Mutating a minibinder against 6,7-dimethyl-8-ribityllumazine synthase

The target is 6,7-dimethyl-8-ribityllumazine synthase from Chloroflexota, possibly just one domain of it: MSKSKKIAIITSSFNSEITVNLYDGALNTLLSNDIPKENIESFWVPGALEIPFVASKLAKDKKIDGAIALGAIIKGDTNHNELVSENAYSGCMQVSLNYNIPITLGIISADNLKLAQVRSQDIKADATHPDIKQPVNYGQSAAKALLDIFSLNL

The starting binder is an 88-residue miniprotein: MSKEERIRKLAERIAEYLIEAGEPVPDTTEELLELMEEYGVSELTDEEIDRLAREVAEIYARNGLKGIGKPQLVNIVKAFVRKALRSR

Co-folded model of the target and the binder:
Amino acid sequence: MSKSKKIAIITSSFNSEITVNLYDGALNTLLSNDIPKENIESFWVPGALEIPFVASKLAKDKKIDGAIALGAIIKGDTNHNELVSENAYSGCMQVSLNYNIPITLGIISADNLKLAQVRSQDIKADATHPDIKQPVNYGQSAAKALLDIFSLNL
Amino acid sequence: MSKEERIRKLAERIAEYLIEAGEPVPDTTEELLELMEEYGVSELTDEEIDRLAREVAEIYARNGLKGIGKPQLVNIVKAFVRKALRSR
Repeated sequence: MSKSKKIAIITSSFNSEITVNLYDGALNTLLSNDIPKENIESFWVPGALEIPFVASKLAKDKKIDGAIALGAIIKGDTNHNELVSENAYSGCMQVSLNYNIPITLGIISADNLKLAQVRSQDIKADATHPDIKQPVNYGQSAAKALLDIFSLNL
Repeated sequence: MSKEERIRKLAERIAEYLIEAGEPVPDTTEELLELMEEYGVSELTDEEIDRLAREVAEIYARNGLKGIGKPQLVNIVKAFVRKALRSR
């Protein structure tokens, strides 16, 4: 039944080098699990604080059955990055509960760029090397979580 | 052909590729690398990357933007070009 679901991937373009990898991870996970490309719609917003509004609009207009929220917030202005993270997460949860649609989160909040990179690895990275562990990609994880929710058949 | 002219032509080809794919973010860097090699562009400064990305976004936007604004598209194209350059 996941094949009939309409899914939005809503991605912040702030820290684009990180979030492009998150987007790639999410999109490829959906496609490899047989979600038709025509059922996936992508939206790019300036920052993570803009994700809940787009999700709310899509949910209210009955355009989607679920969403994946992607972003990267890196500590540079300490009090602002924490506020952005908290409000982005809380905003997405409020939309999810208000409209009864799952919204899964791949929003990285990290102390530095290197930590954000560790959570947004290219899922096609050198997995063939014996010393390299499976890539970690929060966009892939968020997409898997959304598909798992759809599998509950609520 | 000057480097500047090669960058402008490369921008046109990248924009055509993205328009044909129907997405502002391609799923691989390999096509971008092939285009860069075709136009003899092996290294780009940050200023050249910005100029390339702005021109790609301008051409792509003529096709109509949905779900993305031009500033976001510029940022994404810059990120994609940098990813391709790092993968060489």

The site combines a helical stretch of the target, including S16, E17, V20, N21 and Y23, with a strand carrying E41 and W44. The binder meets it with helix 4 and two loops. Every structure and binding outcome here comes from prediction, not experiment. Each mutant is made from the best design so far, the parent, and compared with it.

1. I68W enlarges a binder loop residue that rests against the target's W44. If this mutation is made, the binder is predicted to bind far worse. No reliable bound arrangement emerges, so there are no new contacts to read. Both side chains are hydrophobic, which suggests that the trouble is fitting an indole into the space isoleucine occupies.

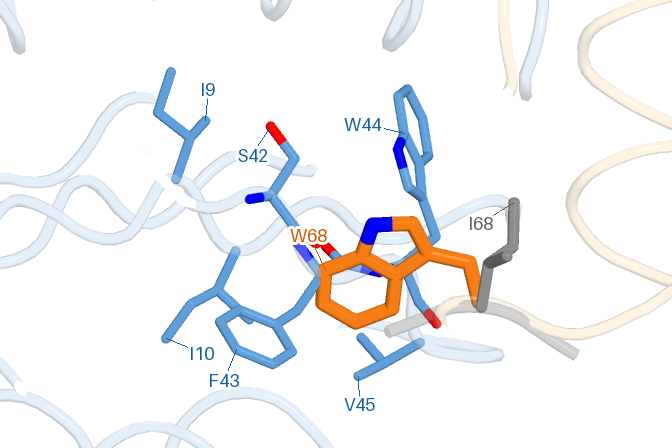
I68W overlaid on the parent's pose near target S42, F43, W44 and V45, with the old side chain gray, the new one orange and target residues blue. Here and below, any dashes link polar atoms that lie close in one sampled model; only those that persist from model to model count as bonds in the text.

2. R6A trims an arginine in binder helix 1 that has no lasting contact with the target. Following this mutation, the target is predicted to be bound about as well as by the parent. The alanine makes no contact either, as expected away from the interface. Binder K83 picks up a salt bridge to target D24, with no evident benefit, and the parent stays.

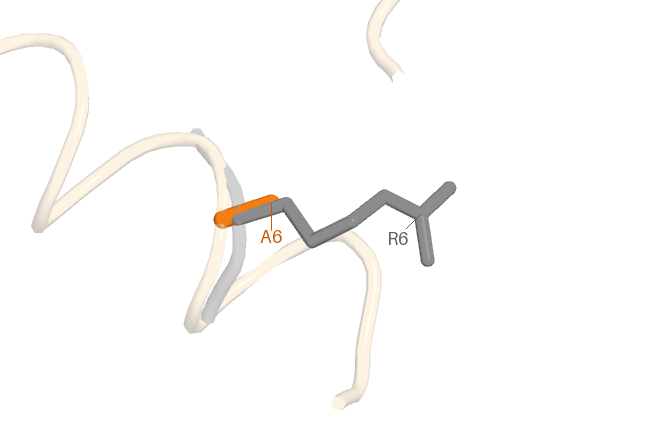
R6A, with no target residue near enough to draw.

3. K66N replaces a binder loop lysine that forms a salt bridge with target E41. The resulting mutant is predicted to be a looser binder than the parent. N66 has no stable contact with the target. Asparagine is shorter and neutral, so the missing charge pair is the likely cost.

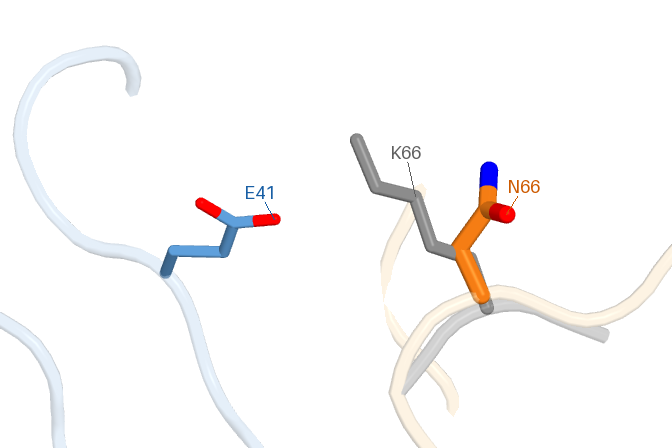
K66N beside target E41.

4. Q72P changes a glutamine in binder helix 4 that lies against target S13, W44 and P46. The predicted outcome for target engagement is a large loss. Proline only grazes S13 and W44. It probably lacks the reach to cover this patch, and with no backbone NH it may also disturb the helix.

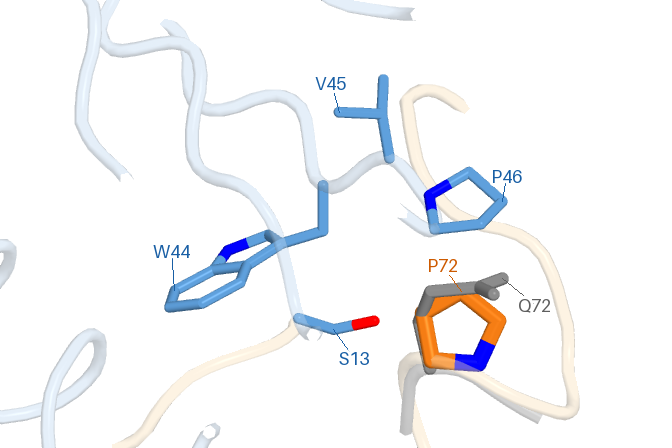
Q72P among target S13, W44, V45 and P46.

5. F80R swaps an aromatic residue in binder helix 4, with no persistent target contact, for a positively charged one. The binder bearing it is predicted to outperform the parent, and F80R is carried forward. R80 forms a salt bridge with target D24, plausibly putting an idle position to work on an exposed acid. Binder D27 also comes into contact, pairing with target K124 while sitting against the similarly charged target D24.

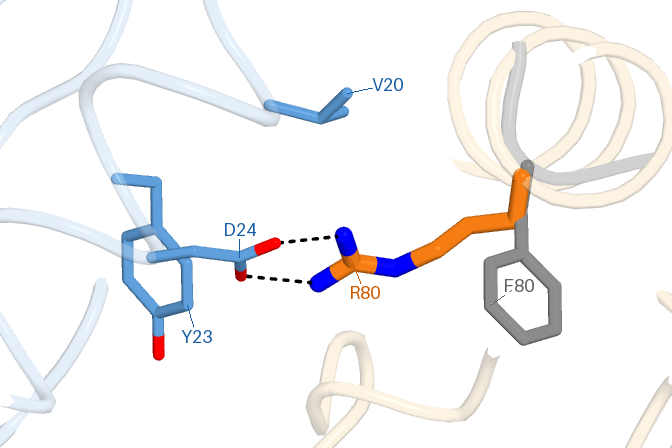
F80R with target V20, Y23 and D24.

6. A79R puts a long, charged side chain where an alanine in binder helix 4 nestles against target S16, E17 and V20. With this mutation, the binder is expected to bind far worse than the F80R parent. The model cannot settle on a complex. Although E17 offers an opposite charge, the helices probably sit too close here to admit arginine.

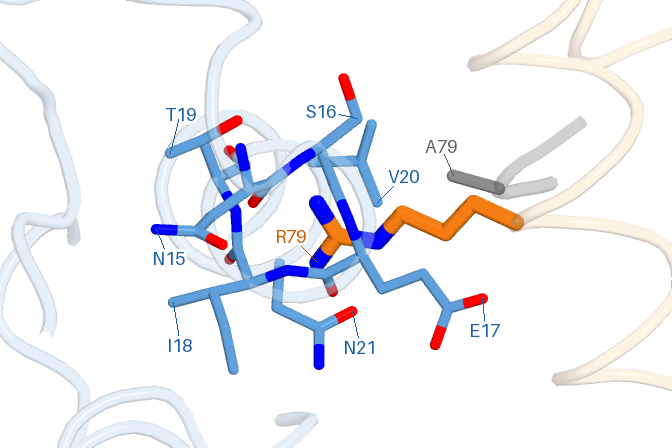
A79R overlaid on the parent's pose, facing target residues N15 to N21.

7. D27R reverses the charge of the binder loop aspartate that touches target D24 and pairs with target K124. After the swap, the target is predicted to be bound worse than by the parent. R27 loses the K124 salt bridge and ends up near another positive residue, target K37. It seems to trade one repulsion for another while giving up an attraction.

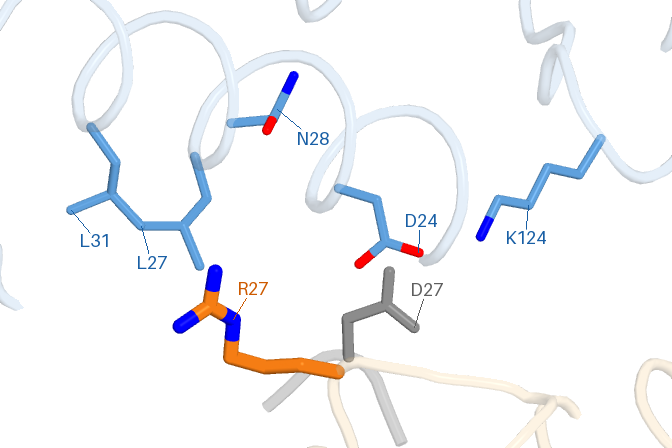
D27R near target D24, L27, N28, L31 and K124.

8. Q72E turns the binder's amide into an acid of almost the same shape, at a position that contacts target S13, W44 and V45 in this parent. This mutant is computed to be a much looser binder, with no dependable docking. Size can hardly be the reason. More likely, a carboxylate is costly to shield from water on a patch with no positive partner.

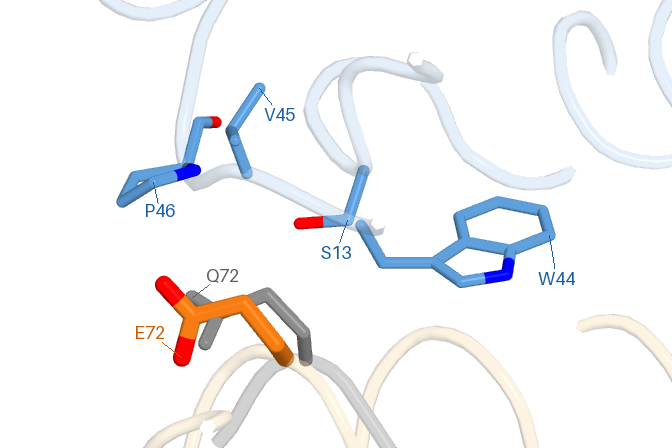
Q72E with target S13, W44, V45 and P46.

9. R82Y replaces an arginine in binder helix 4 that both leans on target E17 and forms a salt bridge with it. The computed result is a large drop in engagement, and the binder's placement becomes uncertain. Tyrosine cannot supply the charge, and its rigid ring may fit poorly. Binder R86, which also pairs with E17 in the parent, apparently cannot compensate.

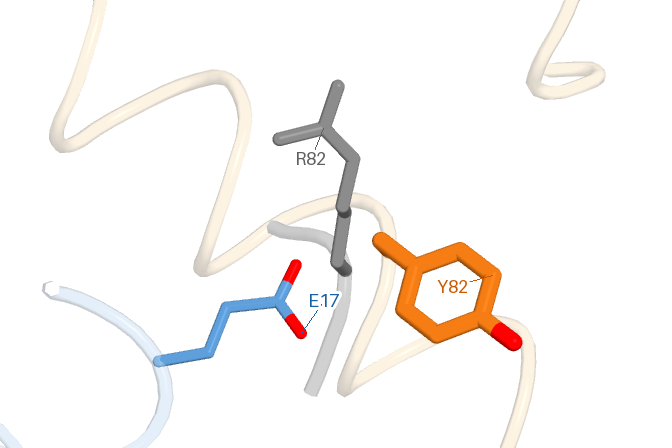
R82Y overlaid on the parent's pose beside target E17.

10. D27W puts a large, neutral ring in place of the binder aspartate lying against target D24 and bridging to target K124. The mutant is predicted to underperform the parent by a wide margin. It yields no trustworthy complex. Losing the negative charge could be responsible, although this mutation alone cannot separate that from the added bulk.

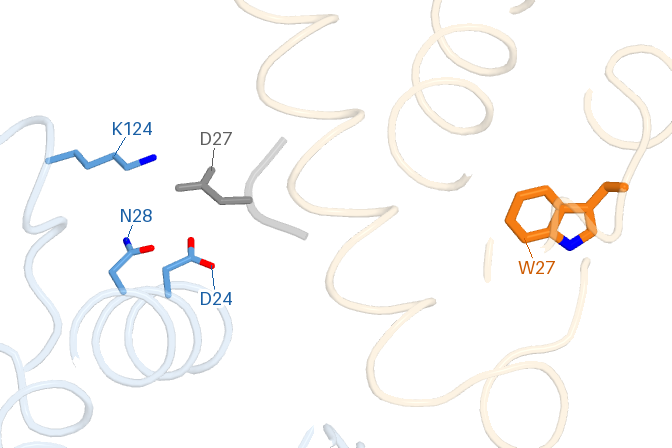
D27W overlaid on the parent's pose near target D24, N28 and K124.

11. N75K lengthens and charges a residue in binder helix 4 that only brushes target S13 and S16. If it is made, binding is predicted to be far worse. No convincing bound structure results, and such light original contacts do little to explain why. Perhaps lysine crowds the gap, where neither serine offers a countercharge.

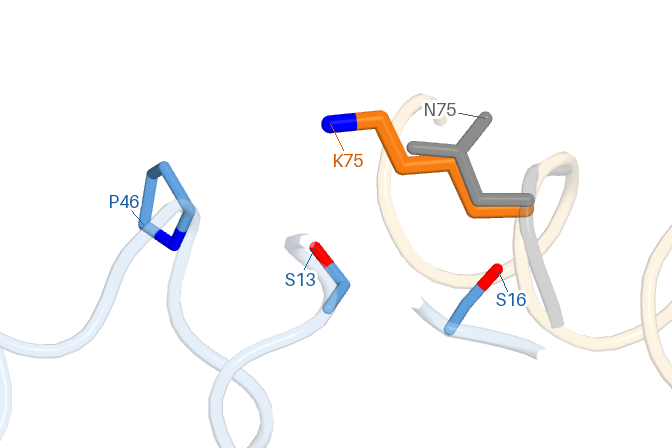
N75K near target S13, S16 and P46.

12. D27N keeps the shape of the binder aspartate next to target D24 and K124 but removes its charge. Following this mutation, the target is predicted to be bound far worse, with no well-defined docking. Arginine, tryptophan and asparagine all remove the negative charge, so that is the simplest shared explanation. The contacts do not explain why full reversal costs less than neutralization.

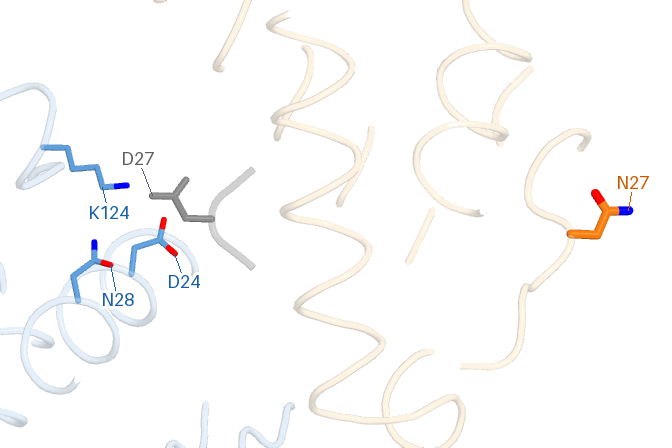
D27N overlaid on the parent's pose near target D24, N28 and K124.

13. D46E adds a methylene to an acid in binder helix 3 that has no regular contact with the target. The resulting mutant is predicted to bind more tightly and becomes the parent, carrying both F80R and D46E. E46 makes no steady contact either, but a binder loop elsewhere changes its grip. Binder P24 now sits against target L27, K37 and I40. Binder E23 gives up its hydrogen bond to target Y23 and its salt bridge to target K37, and binder V25 leaves target W44. The new packing may account for the gain, but how the mutation brings it about is unclear.

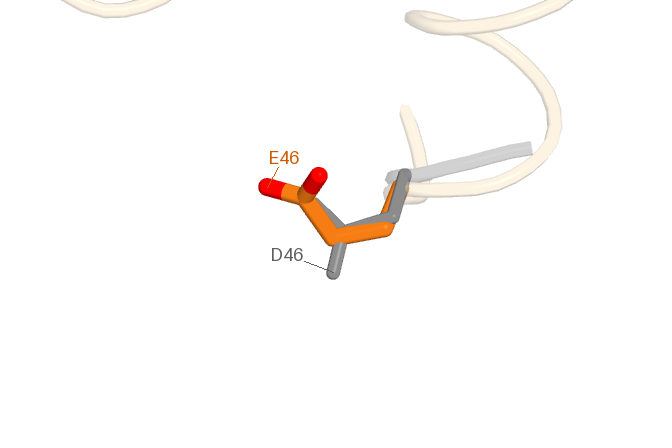
D46E, with no target residue within drawing range.

14. G67A adds a methyl to the binder loop glycine whose backbone hydrogen-bonds to the backbone of target W44. The predicted effect on engagement is a large loss. A67 no longer makes that bond and only skims target S42, while a new contact between binder R80 and target V20 does not make up for it. Reaching the strand probably requires glycine's small size or backbone freedom.

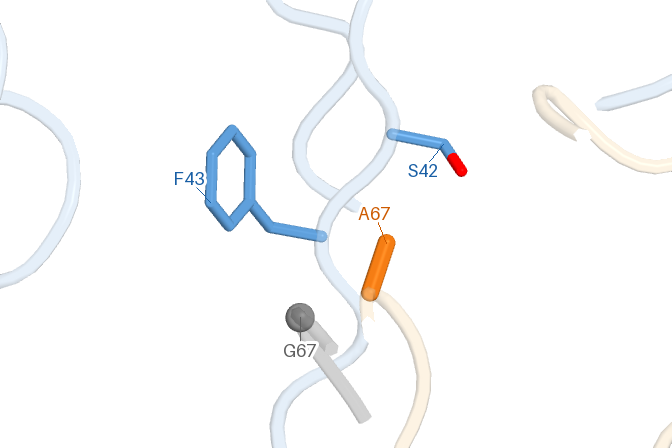
G67A beside target S42 and F43.

15. A21L enlarges a residue in binder helix 1 that hydrogen-bonds through its backbone to target K37. The binder bearing it is predicted to perform much like the parent, which is retained. L21 keeps the bond and adds nothing. This backbone contact, unlike that of binder G67, seems to leave room for a bigger side chain.

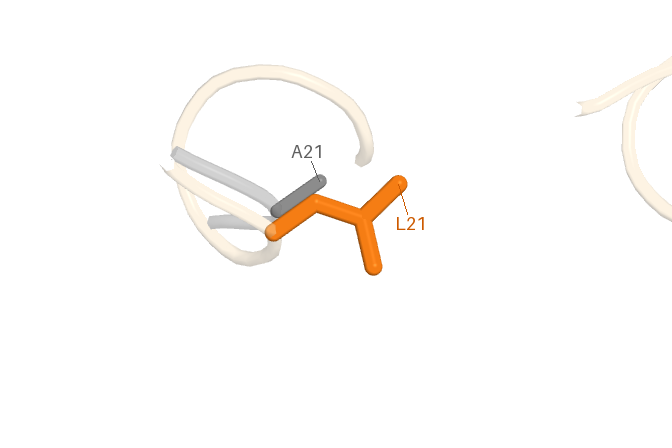
A21L, with no target residue close enough to show.

16. A79G removes the binder methyl group that fits against target S16, E17 and V20. Without it, the binder is expected to bind far worse. Glycine retains only faint contact with S16 and E17. Binder P24 also loses its packing, as binder E23 returns to target K37 and binder V25 settles on target Y23 and W44. Taken with A79R, this suggests a space that suits alanine closely, though glycine may also weaken the helix.

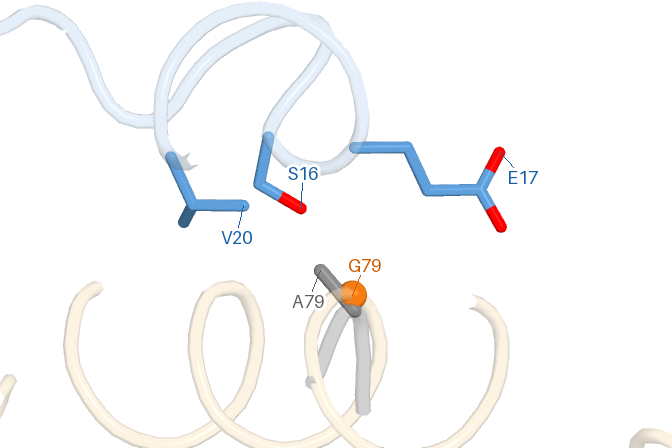
A79G facing target S16, E17 and V20.

17. Q72Y puts an aromatic ring in place of the binder glutamine, which now spans target S13, W44, V45 and P46. This mutant is predicted to be a far looser binder. Y72 keeps S13 and P46 but loses W44 and V45. Elsewhere, binder A21 loses its bond to target K37, and binder P24 comes away from target L27 and K37. With proline and glutamate also faring badly, the patch seems to need glutamine's combination of reach, slenderness and neutrality.

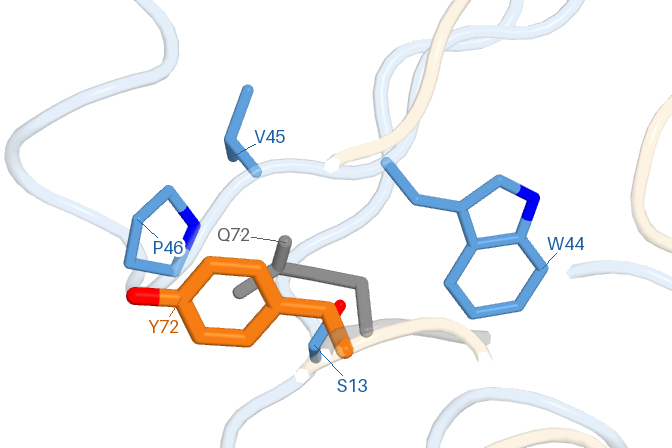
Q72Y among target S13, W44, V45 and P46.

18. R80V substitutes a short hydrophobic side chain for the binder arginine paired with target D24. The modelled outcome is a large loss of engagement. V80 touches target V20, but the salt bridge is gone. Binder P24 again loses its packing, while binder E23 and V25 move onto target Y23, with V25 also reaching W44. Arginine beats both phenylalanine and valine here, which points to charge pairing as more useful than hydrophobic contact.

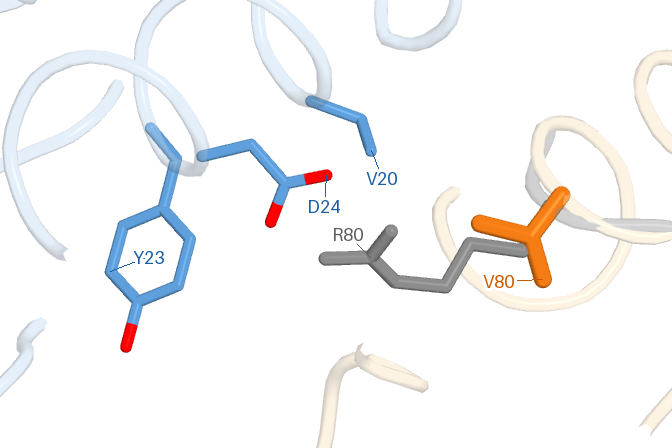
R80V with target V20, Y23 and D24.

The best design overall carries F80R and D46E. It has a confidently modelled interface and is predicted to bind far better than the starting binder: MSKEERIRKLAERIAEYLIEAGEPVPDTTEELLELMEEYGVSELTEEEIDRLAREVAEIYARNGLKGIGKPQLVNIVKARVRKALRSR

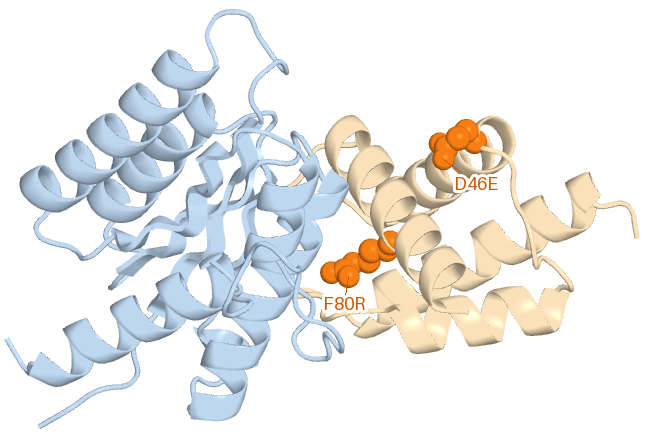
The whole final complex, with the target pale blue, the binder pale orange and the side chains that differ from the start as orange spheres.

So what does this target want? The predictions favor positive binder residues facing its acids: K66 for E41, R80 for D24 and R82 for E17. Binder K83, which reaches target N21, D24 and D122, and binder R86, which pairs with target E17, fit that pattern but are untested. Around target W44, the preference is for glycine at binder position 67 to make the backbone bond, isoleucine rather than tryptophan at 68, and a neutral glutamine at 72, with the untested binder I76 alongside. Against the target's S16, E17 and V20, binder position 79 does best as alanine.

The predictions also favor keeping binder N75, D27 and E46, for less certain reasons. D27 no longer pairs with target K124 in the final model and lies near the target acids D24 and D122, while E46 seems to act indirectly, perhaps through the packing of binder P24. Binder positions 6 and 21 tolerate the changes tried. The things to avoid are added bulk in the close-fitting center, a negative charge beside target W44, glycine or proline at the contact positions tried in helix 4, and the loss of an established salt bridge.